Scientist: The target is a nuclear transport factor 2 family protein from an Acidobacteriota bacterium, and the binder is a nanobody, each numbered sequentially.

Target: MNEQKNTETARRAYDLFKAGDIESLMGLYTDDASWESPKTENVAHSGKRKGKQQMLEFMSLVGEHSENIHFEPRETIAQGNKVVVLGDYRWRIPATGKEYESDFVHVCTFNDDGKITSFKEYLDTAAARDAYTASAQAA

Starting binder: EVQLVESGGGQVETGGSLRLSCQASGSTFSKYSMAWFRQRPGKEREFVATITSRSLLTTYGSSVKGRFTISRDNAKSTVYLQMNSLKPEDTAVYYCYAYRLMNPSWGQGTQVTVSS

Modelled complex:
Amino acid sequence: MNEQKNTETARRAYDLFKAGDIESLMGLYTDDASWESPKTENVAHSGKRKGKQQMLEFMSLVGEHSENIHFEPRETIAQGNKVVVLGDYRWRIPATGKEYESDFVHVCTFNDDGKITSFKEYLDTAAARDAYTASAQAA
Amino acid sequence: EVQLVESGGGQVETGGSLRLSCQASGSTFSKYSMAWFRQRPGKEREFVATITSRSLLTTYGSSVKGRFTISRDNAKSTVYLQMNSLKPEDTAVYYCYAYRLMNPSWGQGTQVTVSS
């Protein structure tokens, strides 16, 4: 069934992302797929992106500005052409020396060929913004 | 785990060119997307260029786009950075980088110095 196959694809996407196999990861998406996280002050990779070139830019900005401490996709819920992944992660932001943790929700929408046409992230944007914002009283 | 060693740094005049190389060893190189980062004096590390493993899709930092070209040779486990039209602001330690979410691999760095 499409739901089971789509769930396997979504889980594989996380394995590829963790491994840094960006080529295979992008191959799970359509060429014009949307990729979105909430636009957040000081978070350069946030906002809407479309197409594989802009997805690669997203990956490059994440590598530039953050270090992953923990990343765990825990639960999947599939219905129709959507797979929703619930998990949590923790990141360190070298430029500020701060860390943040957040639960996340990822909504992946699939076409009939089993490719991802859209990815949308939901997270604690206040935690992310605070971590990416330098402390005024650092000294 | 992949180990990365950069080479090709040195001193060059403004407007000149250099080609950096990054030799990989250890794990299977051809699976990794690769990047170059740099750290200018007194600045945080900044992104320079990324290249994917098979389709060779690339992206560049805005300050180097049009002047720098990343490429790779999977048979030689090597990543290159061709740097043209160099400016004093390109003076930095350049690091090779292999994407992996946890514990990504970094090279030791190679110094590039651009004189006026």
């Amino acid at each position: 069934m499409n739901e089971q196959k789509n769930t396997e694809t979504a889980r594989r996407a996380y394995d590829l992302f963790k491994a840094g196999d960006i080529e295979s990861l992008m191959g799970l998406y359509t060429d014009d797929a949307s990729w979105e996280s909430p636009k957040t002050e000081n978070v350069a990779h946030s906002g809407k992106r479309k197409g594989k070139q802009q997805m690669l830019e997203f990956m490059s900005l994440v590598g530039e500005h953050s270090e992953n401490i923990h990343f765990e996709p825990r639960e999947t819920i599939a219905q129709g052409n959507k797979v929703v992944v619930l998990g949590d992660y923790r990141w360190r932001i070298p430029a500020t020396g701060k860390e943040y943790e957040s639960d996340f929700v990822h909504v992946c929408t699939f076409n009939d060929d089993g490719k991802i046409t859209s990815f949308k992230e939901y997270l604690d944007t206040a935690a992310a913004r605070d971590a990416y914002t330098a402390s005024a009283q650092a000294a | 785990e992949v180990q990365l060693v950069e080479s090709g740094g040195g001193q060059v005049e403004t407007g000149g060119s250099l080609r950096l190389s990054c030799q990989a060893s250890g794990s299977t190189f051809s699976k990794y997307s690769m990047a170059w980062f740099r750290q200018r004096p007194g600045k945080e590390r900044e992104f320079v260029a990324t290249i994917t493993s098979r389709s060779l899709l690339t992206t560049y930092g805005s300050s180097v786009k049009g002047r720098f070209t990343i490429s790779r040779d999977n048979a030689k486990s090597t990543v290159y950075l061709q740097m043209n039209s160099l400016k004093p602001e390109d003076t930095a330690v350049y690091y090779c980088y292999a994407y992996r979410l946890m514990n990504p691999s970094w090279g030791q760095g190679t110094q590039v110095t651009v004189s006026s």

How does the design sit?

Colleague: All structures and binding effects here are computed, not measured. The binder's CDR2 lies against target E23 and the helix around L56. CDR3 reaches target F17, I22 and S60, while framework F37 and F47 cover target E64.

Scientist: What do binder changes Y32->F and L101->V do?

Colleague: This variant is predicted to bind much more weakly. In CDR3, L101 touches target F17, K18, N68, F71 and W91 and forms a backbone hydrogen bond with K18. Valine keeps only contact with F17 and K18, perhaps being too short. CDR1's F32 grazes target A19 and G20, and may also contribute.

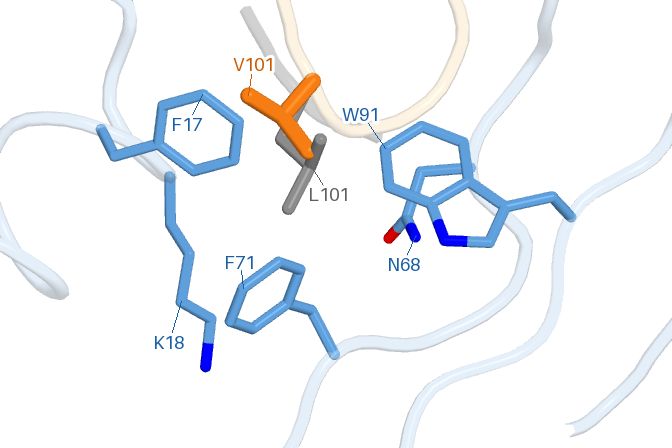
L101->V beside target F17, K18 and W91, with the old side chain gray, the new orange and target residues blue. Each close-up shows one of several predicted models, with close polar atoms joined by dashes; the text follows the consensus of the predictions, so the two can differ.

Scientist: And S55->G with Y97->M?

Colleague: Predicted affinity rises, making this the baseline. In CDR2, glycine loses serine's side-chain hydrogen bond to target E23 but keeps the backbone one. In CDR3, Y97 only brushes target G63, whereas flexible methionine lies against S60, G63 and E64. The pose shifts, and framework R45 gains a salt bridge to target E64. Neither change can take sole credit.

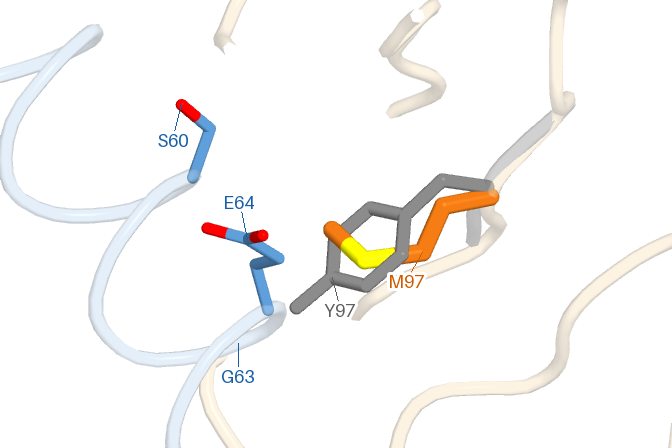
Y97->M near target S60, G63 and E64, with the old binder laid onto the new pose.

Scientist: What about T50->I and L101->I?

Colleague: Together they are expected to reduce affinity sharply. CDR2's position 50 keeps target L56 but loses S60. Position 101 keeps target F17 and trades I22 and M59 for N68 and W91. Binder R45 also loses its salt bridge, so the branched replacements may disturb the wider fit.

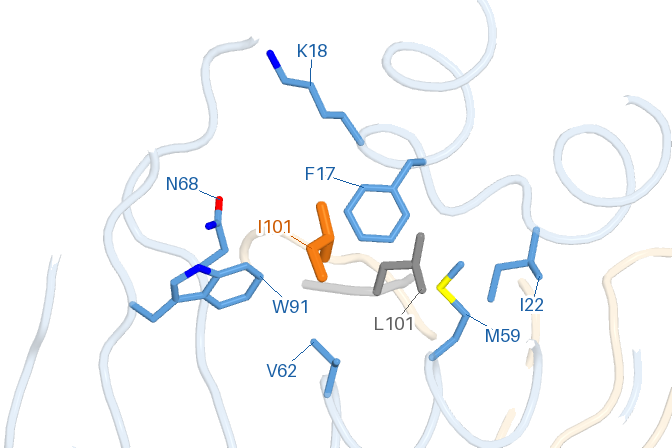
L101->I among target F17, I22, M59, N68 and W91.

Scientist: Suppose CDR2 takes T58->I and T59->W.

Colleague: Predicted affinity falls steeply. Baseline T58 skims the target, while T59 rests against its Q53, L56 and E57. Tryptophan may be too bulky there, but the variant has no reliable placement to inspect.

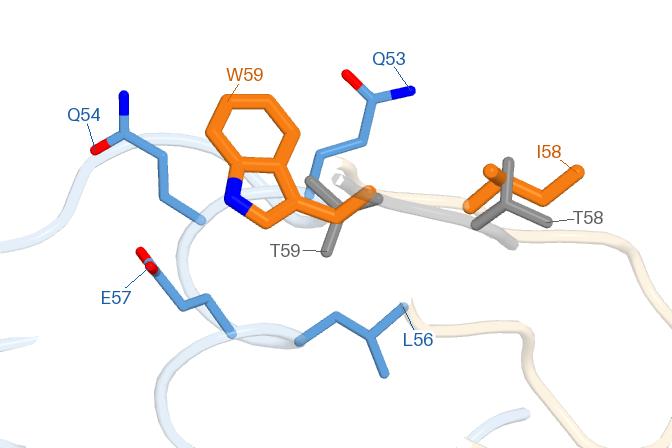
T58->I and T59->W near target Q53, L56 and E57.

Scientist: How do binder L56->P and L57->W fare?

Colleague: They are predicted to be very damaging. In the baseline, binder L56 hydrogen-bonds through its backbone to target E23, and L57 touches target M26. Proline lacks a backbone NH and could distort CDR2, though the new arrangement is too uncertain to confirm that.

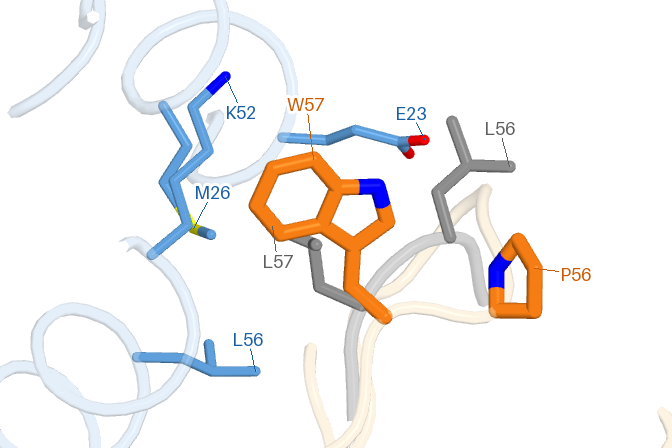
Binder L56->P and L57->W near target E23 and M26.

Scientist: What does S33->E do in CDR1?

Colleague: It is expected to reduce affinity greatly. Glutamate presses on target I22, which serine hardly reaches, but binder Y99 and L101 both lose I22. A charge beside this hydrophobic residue plausibly disrupts their fit.

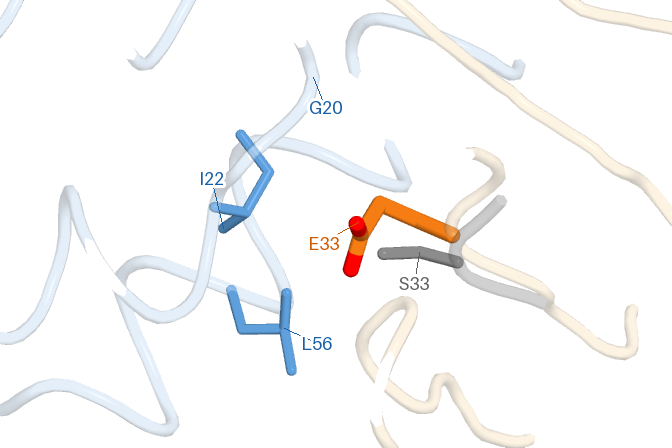
S33->E beside target G20, I22 and L56.

Scientist: And L57->P with R100->K?

Colleague: Binding is predicted to be far weaker, with no dependable pose. Baseline L57 meets target M26, and CDR3's R100 hydrogen-bonds to the backbone of target A19. Proline might bend CDR2, or shorter lysine might miss that bond.

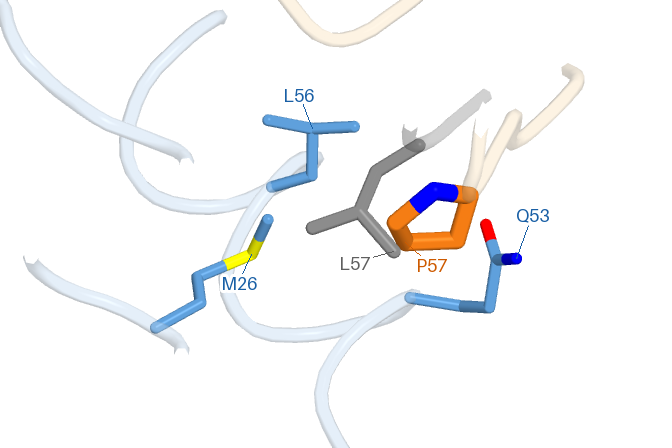
L57->P near target M26, Q53 and L56.

Scientist: What happens with A35->H in CDR1?

Colleague: It is predicted to be tolerated, without clear gain, so alanine stays. Histidine hydrogen-bonds to target S60, which alanine scarcely touches. Binder F37 loses target L61 and M97 loses target E64, possibly cancelling the benefit.

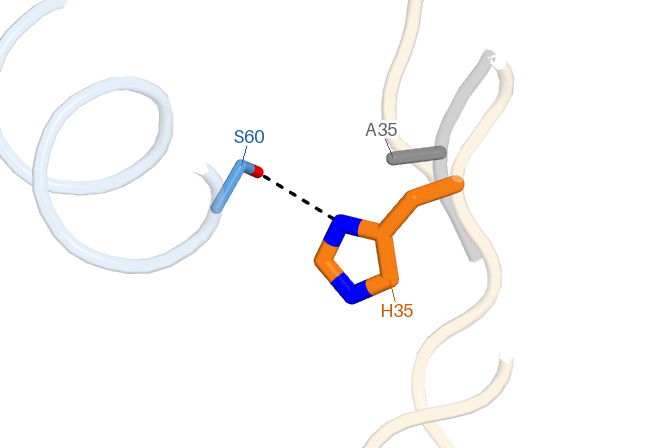
A35->H beside target S60.

Scientist: How about Y99->F in CDR3?

Colleague: This variant is predicted to bind more tightly and becomes the baseline. Without its hydroxyl, the ring keeps target I22 and S60 but loses M59. Binder T50 gains a hydrogen bond to target S60, and T59 one to target Q53's backbone. A nonpolar side chain may let these neighbors settle better.

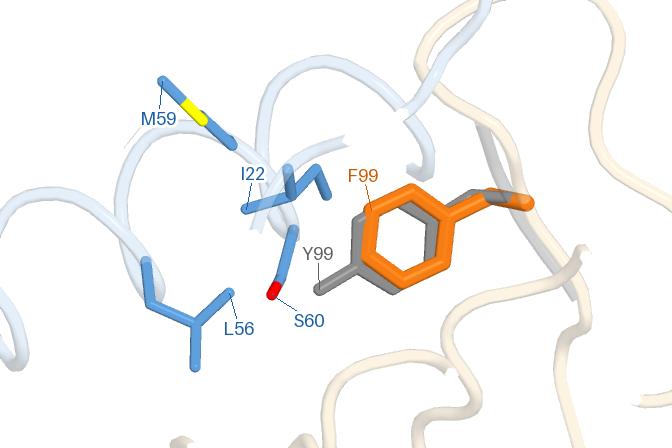
Y99->F among target I22, L56, M59 and S60.

Scientist: And T58->L?

Colleague: Predicted affinity is essentially unchanged, and threonine stays. Both residues only graze target Q53 and L56, so extra hydrophobic surface probably has little to cover.

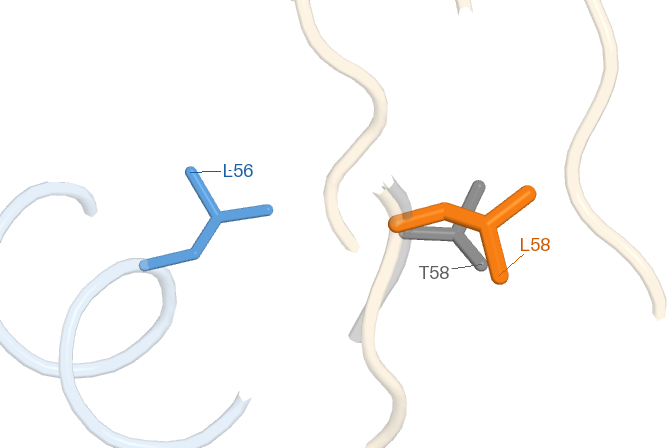
T58->L near target L56.

Scientist: What about G55->K with T59->V?

Colleague: Predicted affinity falls. Lysine keeps the backbone bond to target E23 and leans against it, but binder L56 loses E23 and L57 loses target M26. Valine retains target L56 and E57 yet has no hydroxyl for threonine's bond to Q53. Either change could be responsible.

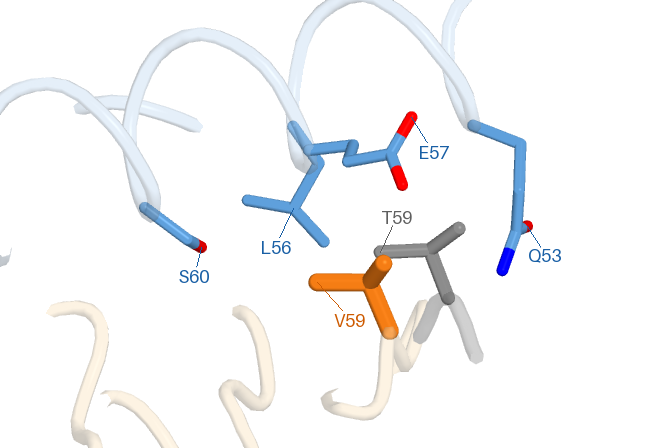
T59->V beside target Q53, L56 and E57.

Scientist: What does F99->L do?

Colleague: It is predicted to be tolerated, about level with the baseline, which keeps phenylalanine. Leucine retains target I22 and S60 and adds M59, though binder R100 loses its bond to target A19. Hydrophobic bulk seems to suffice without a ring.

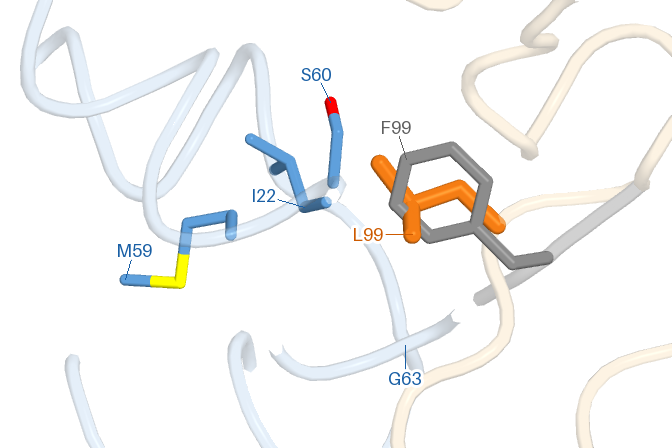
F99->L among target I22, M59 and S60.

Scientist: And S33->N with P104->H?

Colleague: The pair is expected to enhance affinity and is carried forward. Asparagine improves on serine's faint contact with target I22 and hydrogen-bonds to G20's backbone. In CDR3, proline simply touches target G63, while histidine bonds to its backbone and reaches E67. Both supply donors for backbone carbonyls, so either may help.

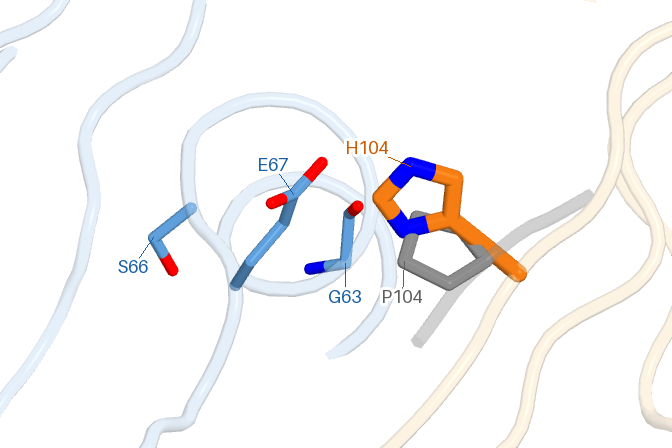
P104->H near target G63, S66 and E67.

Scientist: How does T58->V fare?

Colleague: It is predicted to be neutral, and is not kept. Like threonine, valine merely skims target Q53 and L56, suggesting a peripheral position.

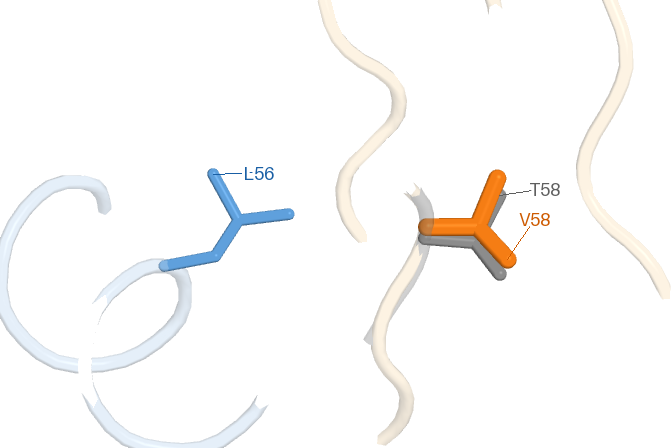
T58->V near target L56.

Scientist: What about N33->R with T50->I?

Colleague: That variant is predicted to bind far more weakly, and its placement is uncertain. Long, charged arginine may not fit where N33 meets target G20 and I22, and isoleucine cannot make T50's hydrogen bond to target S60. Their separate effects are unknown.

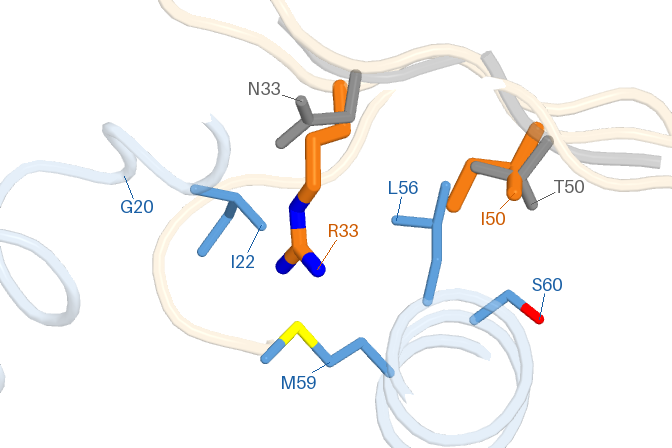
N33->R and T50->I near target G20, I22 and S60.

Scientist: Which design is best overall?

Colleague: The one carrying S33->N, S55->G, Y97->M, Y99->F and P104->H. It is predicted to bind much more tightly than the start, with a confidently modelled interface.

Final binder: EVQLVESGGGQVETGGSLRLSCQASGSTFSKYNMAWFRQRPGKEREFVATITSRGLLTTYGSSVKGRFTISRDNAKSTVYLQMNSLKPEDTAVYYCMAFRLMNHSWGQGTQVTVSS

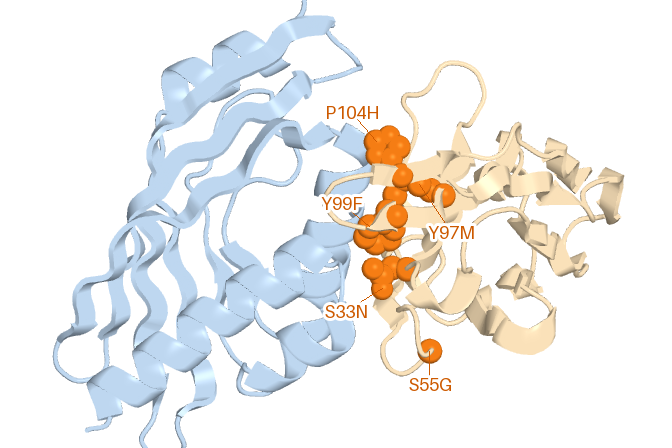
The final complex, target pale blue and binder pale orange, with side chains that differ from the start as orange spheres.

Scientist: So what does this target want?

Colleague: The predictions favor hydrophobic binder side chains: phenylalanine or leucine at 99 against target I22, leucine at 101 against F17, leucine at 57 against M26, and methionine at 97 over G63 and E64. Around these they favor hydrogen bonds from binder N33, T50, T59, R100 and H104 to target G20, S60, Q53, A19 and G63, respectively. Target E23 is held by CDR2's backbone around G55 and by R54, while E64 pairs with binder R45. Binder position 58 accepts leucine or valine without gain.

They disfavor glutamate at binder position 33. With less certainty, since these changes come in pairs, they also argue against arginine there, isoleucine at 50, valine or isoleucine at 101, and proline or tryptophan in CDR2's contact stretch.